The target was a YlxR domain-containing protein.

Target sequence: MKREPQRTCIGCRRVRAKAELVRLVRRADGMVGIDRAGAAPGRGAYVCPAPECVEEALKRGRLARAFKGKAEASEEVIRLGR

Starting nanobody, numbered sequentially along its chain: ELQLVESGGGLVQAGGSLTVSCAASGFPLSFFSSGWSRQAPGKERELVAMISDDGITKYADTVEGRFTISRDNAKNTLYLQMNSLKPEDTAMYYCVARFGGVRRLRTGRGGYWGQGTQVTVSG

A model of the two together, with the target as the first chain:
Amino acid sequence: MKREPQRTCIGCRRVRAKAELVRLVRRADGMVGIDRAGAAPGRGAYVCPAPECVEEALKRGRLARAFKGKAEASEEVIRLGR
Amino acid sequence: ELQLVESGGGLVQAGGSLTVSCAASGFPLSFFSSGWSRQAPGKERELVAMISDDGITKYADTVEGRFTISRDNAKNTLYLQMNSLKPEDTAMYYCVARFGGVRRLRTGRGGYWGQGTQVTVSG
Repeated sequence: MKREPQRTCIGCRRVRAKAELVRLVRRADGMVGIDRAGAAPGRGAYVCPAPECVEEALKRGRLARAFKGKAEASEEVIRLGR
Repeated sequence: ELQLVESGGGLVQAGGSLTVSCAASGFPLSFFSSGWSRQAPGKERELVAMISDDGITKYADTVEGRFTISRDNAKNTLYLQMNSLKPEDTAMYYCVARFGGVRRLRTGRGGYWGQGTQVTVSG
């Protein structure tokens, strides 16, 4: 039986429906951007659509841990936390 | 976090026009696909209008040509302009938002919903 997929917010660590979260993807150069369509290939990391969760996700080491490797937030991701 | 509040519903005569609004707060609505779903008493919810994060619009056959969805990113607000209203358009109108493409806005599945605004068309 299939259910709506769930993901963990890398900011607050709560499990939420995937449809409620912003999907982040890492490009080959290590830069992390927003996957607005939700269809980009590759590993995704997820964050609640809340500035405080985005701010937590941008703290040192969080993106690298989520993507299991070098990861740096792009300007558009940084702006989400403002 | 993202919150949605609808307004602008009311009573209108058949053939008339009405605009309903959905004020979003807590996060920019422009990152989501969003739309309007309606439900009349005893009927299933129907997704009538959708707008993607990049601005592509789609409409249900039952309202195409009469309804126009738009989004004002500066005001963080979604609109539905309803023209040539019919008694069959009477329903509770809900603002809905979901991350991803417009096809993922299916009625009854996750995402964010407002409380609804009632539109009543008298004939």

None of these binders was made or assayed, so all structures and binding effects are predictions.

The first step mutated binder glycine 111 to arginine, in CDR3, and was predicted to impair binding. Gly111 had only grazed target Ala19 and Glu20, and with arginine there the binder could not be placed reliably. A long side chain may not have fitted so near this target helix. The starting design remained the incumbent.

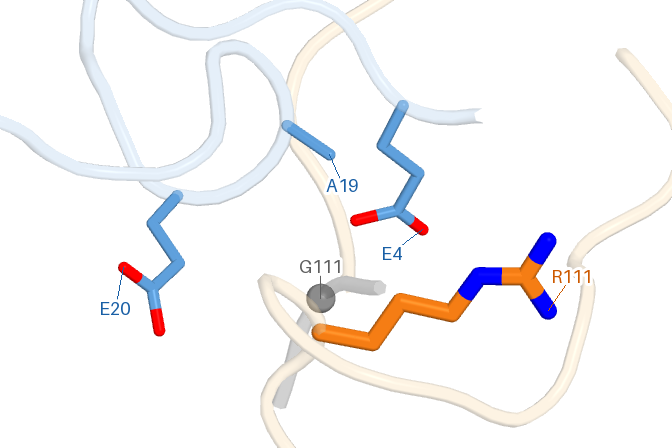
Binder glycine 111 to arginine, with the old residue in gray, the new one in orange and target Glu4, Ala19 and Glu20 in blue. Throughout, dashed lines are the polar contacts of just the one model drawn; some don't hold up in repeat predictions, and the text doesn't count them.

The second step combined four binder mutations: phenylalanine 27 to methionine, arginine 98 to isoleucine, phenylalanine 99 to glutamine and glycine 111 to arginine. The set was expected to hurt and was dropped. In the incumbent, Phe27 lay against target Val22, Pro49, Ala50 and Leu80, while Arg98 formed a salt bridge with target Glu4. Phe99 nestled among target Leu21, Val22, Arg23, Asp35 and Arg36. The variant had no dependable binding geometry, and no single mutation could be blamed.

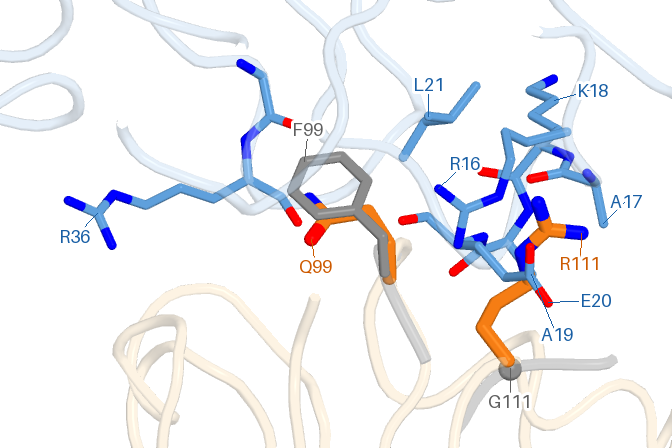
Binder phenylalanine 99 to glutamine and glycine 111 to arginine, overlaid on the incumbent's pose, with target Arg16 through Leu21, Asp35 and Arg36.

Mutating binder tyrosine 112 to phenylalanine, in CDR3, left predicted binding about the same, and the incumbent stayed. Without the hydroxyl, hydrogen bonds to target Arg16 and the Glu20 backbone disappeared, and the ring kept its contact with Glu20 but not Pro49. Binder Glu1 also lost its salt bridge to target Arg16, and binder Phe27 lost some packing. The contacts did not explain why these losses were tolerated.

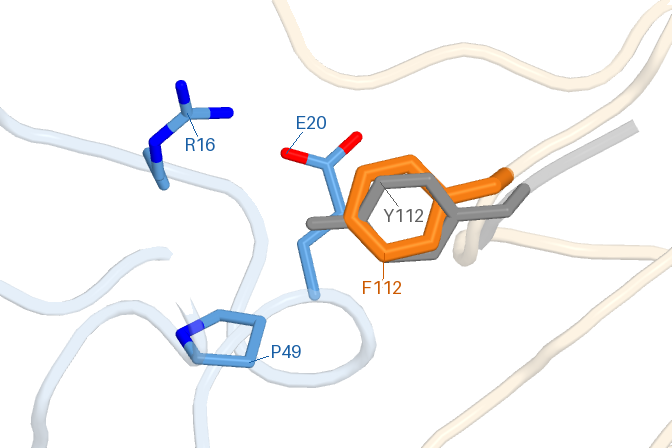
Binder tyrosine 112 to phenylalanine, beside target Arg16, Glu20 and Pro49.

The fourth step, binder aspartate 53 to asparagine in CDR2, was predicted to improve binding greatly and gave a new incumbent. Asp53 had rested against target Arg36 without forming a salt bridge, despite their opposite charges. Asn53 hydrogen-bonded to that arginine's backbone, and binder Leu2 gained contact with target Pro49. An amide can donate a hydrogen bond where a carboxylate cannot, and costs less to remove from water, either of which may have mattered.

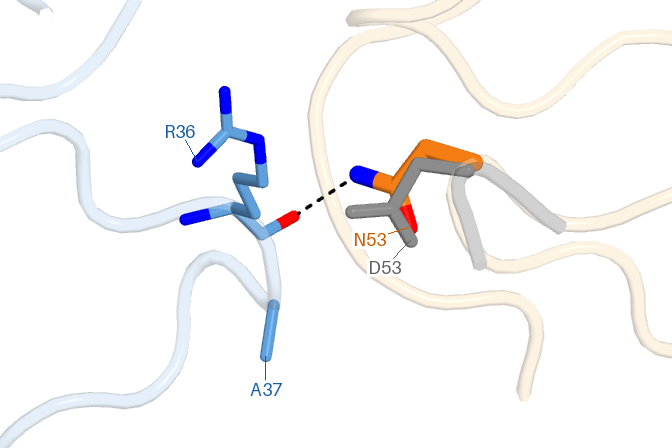
Binder aspartate 53 to asparagine, beside target Arg36 and Ala37.

In CDR1, changing binder proline 28 to threonine was expected to hurt, so proline was retained. Pro28 had no persistent target contact, and Thr28 merely brushed target Arg82. Elsewhere, binder Leu2 and Phe32 gained packing, but the binder lost the Glu1 salt bridge, the Leu2 backbone hydrogen bond to target Pro49 and the Phe27 contact with target Val22. The rigid proline probably helped position its neighbors.

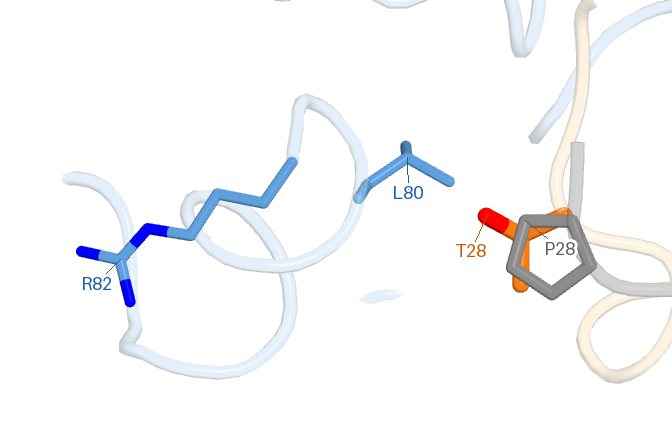
Binder proline 28 to threonine, near target Leu80 and Arg82.

The sixth step changed binder phenylalanine 31 to tyrosine, also in CDR1, which was expected to help and was carried forward. Both rings lay against target Ile34, Arg36 and Leu80, so no new contact accounted for the gain. Tyrosine may have suited a partly exposed site by preserving the aromatic packing while offering a polar tip to solvent.

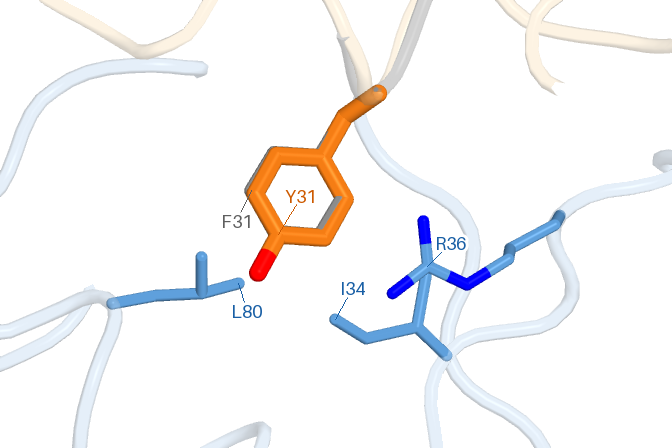
Binder phenylalanine 31 to tyrosine, with target Ile34, Arg36 and Leu80.

Next, the binder received phenylalanine 27 to tyrosine, tyrosine 31 to valine, phenylalanine 99 to leucine and glycine 101 to arginine. Together these were predicted to impair binding severely, and the incumbent stood. No credible complex emerged. Removing the rings at positions 31 and 99, which both touched target Ile34, could have undermined the hydrophobic packing, although the individual effects were not separable.

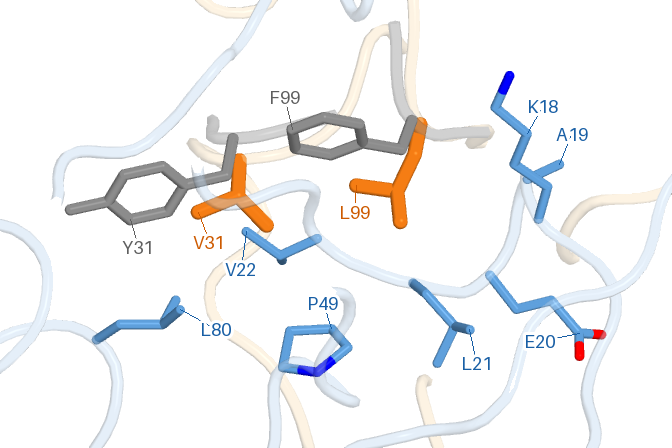
Binder phenylalanine 99 to leucine and tyrosine 31 to valine, with target Lys18 through Val22, Pro49 and Leu80.

On its own, binder arginine 98 to isoleucine in CDR3 was expected to hurt and was not kept. Either side chain touched target Ala19, and this incumbent lacked the earlier salt bridge to target Glu4, so the contacts offered no direct explanation. Losing a positive charge near that glutamate remained a possible cause.

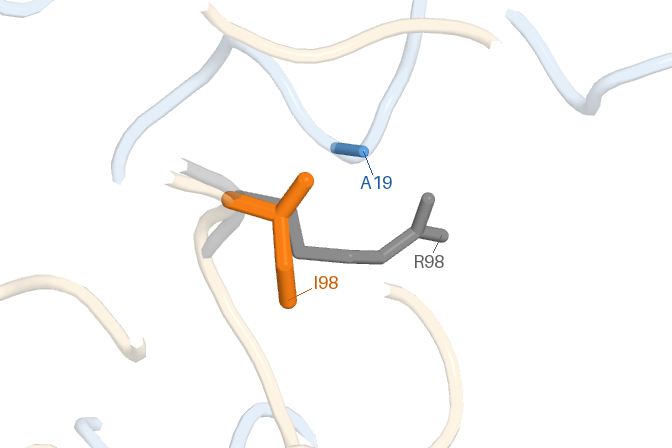
Binder arginine 98 to isoleucine, beside target Ala19.

The ninth step mutated asparagine 53 to serine and isoleucine 56 to threonine in the binder's CDR2, with glycine 101 to arginine and threonine 107 to arginine in CDR3. This combination was predicted to improve binding and became the incumbent. Ser53 hydrogen-bonded to target Arg36, replacing the asparagine's bond to that residue's backbone. Arg101 preserved the glycine's backbone hydrogen bond with target Ala37 and added packing against it. Binder positions 56 and 107 made no lasting contact before or after. The changes around target Arg36 and Ala37 were thus a plausible source of the gain, but none was isolated.

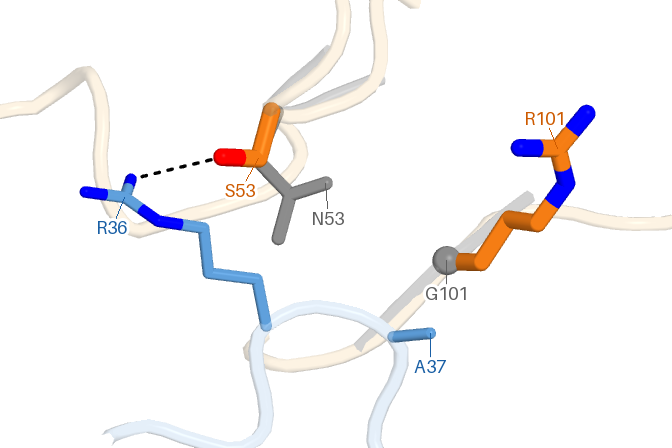
Binder glycine 101 to arginine and asparagine 53 to serine, with target Arg36 and Ala37.

A binder carrying tyrosine 31 to leucine, serine 53 to aspartate, arginine 98 to lysine and glycine 100 to serine followed. These mutations were expected to hurt greatly and were discarded. The variant could not be positioned with confidence. It lacked the ring against target Ile34 and Leu80, restored the aspartate that had fared worse than asparagine, and altered the partner of target Glu4, whose salt bridge was present again in the incumbent. It also added a side chain where Gly100 had skimmed target Arg36, Ala37 and Gly38. Any of these could have contributed.

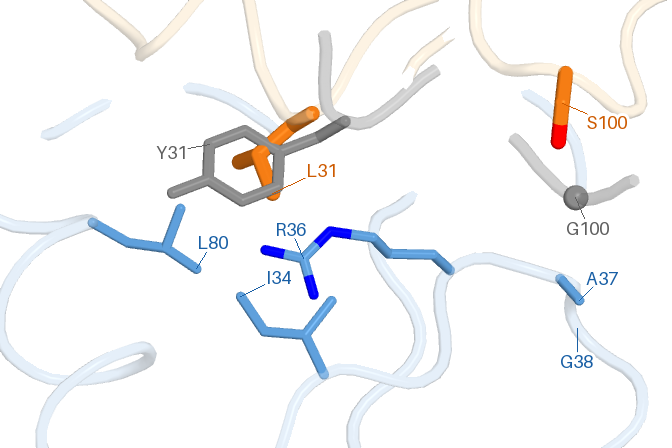
Binder tyrosine 31 to leucine and glycine 100 to serine, with target Ile34, Arg36, Ala37, Gly38 and Leu80.

The eleventh step altered only the binder's CDR3: phenylalanine 99 to tryptophan, glycine 100 to serine, arginine 109 to tyrosine and glycine 111 to tyrosine. A large impairment of binding was predicted, leaving the incumbent in place. Phe99 had been closely surrounded, with its backbone hydrogen-bonded to that of target Ala19, whereas Arg109 had only lightly met target Met1 and Glu4. The variant had no well-defined placement, perhaps because enlarging the ring and both glycines crowded the interface.

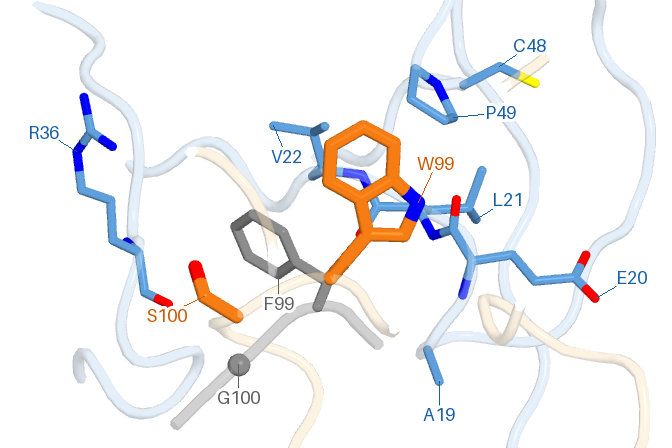
Binder phenylalanine 99 to tryptophan and glycine 100 to serine, overlaid on the incumbent's pose, with target Ala19 through Val22, Arg36, Cys48 and Pro49.

Reverting binder tyrosine 31 to phenylalanine was predicted to impair binding, and tyrosine stayed. Contacts with target Ile34, Arg36 and Leu80 were again unchanged. This agreed with the sixth step: the hydroxyl was favored in both sequence backgrounds, although it had no evident hydrogen-bond partner on the target.

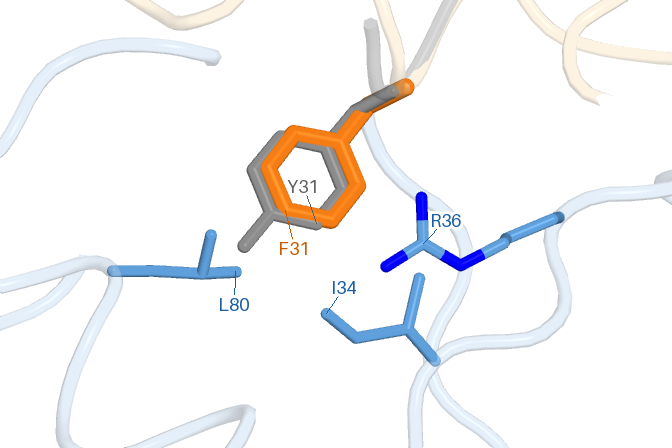
Binder tyrosine 31 to phenylalanine, with target Ile34, Arg36 and Leu80.

The thirteenth step, binder phenylalanine 27 to leucine in CDR1, was expected to hurt severely and was rejected. Phe27 had spanned target Val22, Pro49, Ala50 and Leu80, and with leucine the binding arrangement became uncertain. Hydrophobicity alone was apparently insufficient, suggesting that this nonpolar patch needed the reach and flat face of the ring.

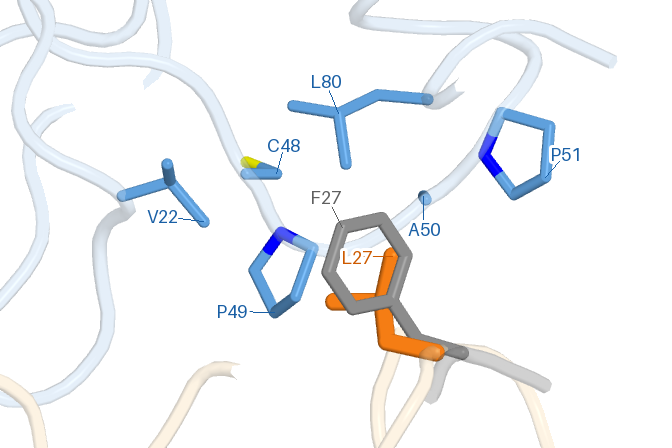
Binder phenylalanine 27 to leucine, overlaid on the incumbent's pose, with target Val22, Cys48 through Pro51 and Leu80.

Changing binder phenylalanine 32 to tyrosine, in the same loop, was predicted to impair binding greatly, so the incumbent held. Phe32 had sat against target Val22 and Pro49. Tyr32 kept Pro49 but exchanged Val22 for target Glu20, hydrogen-bonding to its backbone, while binder Tyr112 lost its own bond to that backbone. Since losing the Tyr112 bond had been tolerated in the third step, the likelier cost was disturbed packing or a hydroxyl forced into a nonpolar space.

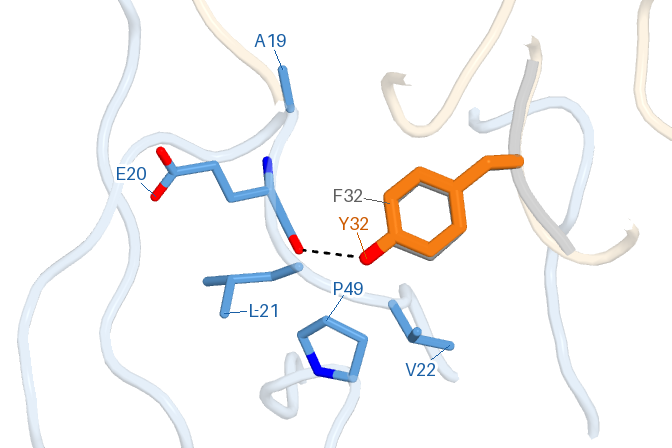
Binder phenylalanine 32 to tyrosine, with target Ala19 through Val22 and Pro49.

The fifteenth step introduced tyrosine 31 to isoleucine, serine 34 to methionine, arginine 98 to isoleucine and arginine 109 to glutamate into the binder. The group was expected to hurt greatly and was set aside. No trustworthy complex was obtained. Binder Ser34 had made no regular target contact, but the other mutations removed an interface ring and the salt bridge to target Glu4, and put a negative charge near that glutamate. Their separate contributions were unresolved.

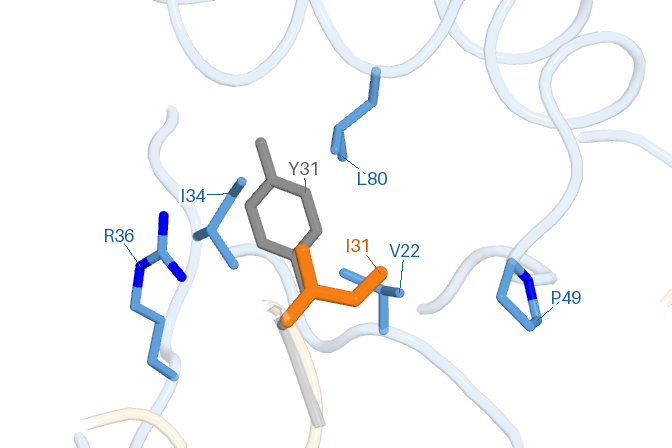
Binder tyrosine 31 to isoleucine, overlaid on the incumbent's pose, with target Val22, Ile34, Arg36, Pro49 and Leu80.

Mutating binder arginine 98 to methionine was predicted to impair binding severely, and arginine was retained. Arg98 had paired with target Glu4 and leaned on target Ala19, whereas the variant found no reliable position. Methionine is long and flexible but uncharged. Together with the isoleucine result, this suggested that nonpolar bulk could not replace arginine's charged, hydrogen-bonding end.

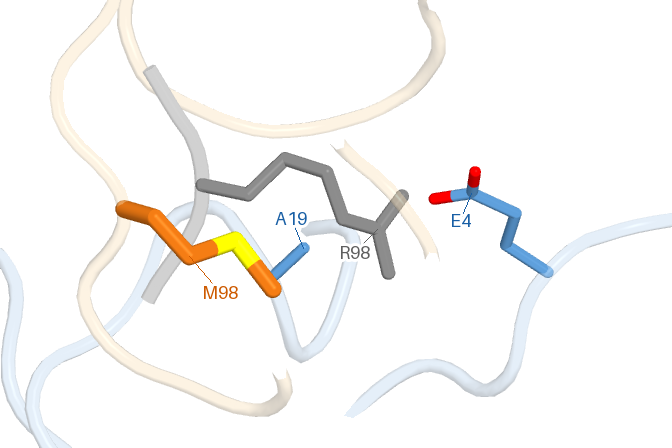
Binder arginine 98 to methionine, beside target Glu4 and Ala19.

The best design overall came from the ninth step and was predicted to bind far better than the start, with a confidently modelled interface. It carried phenylalanine 31 to tyrosine, aspartate 53 to serine, isoleucine 56 to threonine, glycine 101 to arginine and threonine 107 to arginine.

Final sequence: ELQLVESGGGLVQAGGSLTVSCAASGFPLSYFSSGWSRQAPGKERELVAMISSDGTTKYADTVEGRFTISRDNAKNTLYLQMNSLKPEDTAMYYCVARFGRVRRLRRGRGGYWGQGTQVTVSG

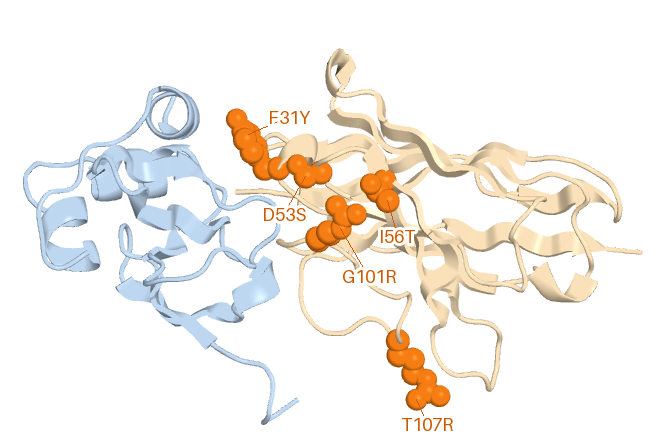
The final complex, with the target in pale blue, the binder in pale orange and side chains that differ from the start as orange spheres.

Overall, the predictions favored a binder that covered the target surface around Val22, Ile34, Pro49 and Leu80 with aromatic rings: phenylalanine at binder positions 27, 32 and 99, and tyrosine at 31. The case for Phe99 rested on its contacts and on combined mutations only. Beside target Arg36, they favored a small, neutral hydrogen-bonding residue at binder position 53, and near target Glu4 and Ala19, arginine at 98. Binder Arg101 fitted against target Ala37, although its own benefit was not established. Binder Glu1, Leu2 and Tyr112 supplied further polar contacts, of which those from the tyrosine hydroxyl appeared dispensable. The predictions disfavored leucine at binder position 27, threonine in place of Pro28, a hydroxyl on the ring at 32, aspartate at 53, nonpolar residues at 98 and arginine in place of Gly111.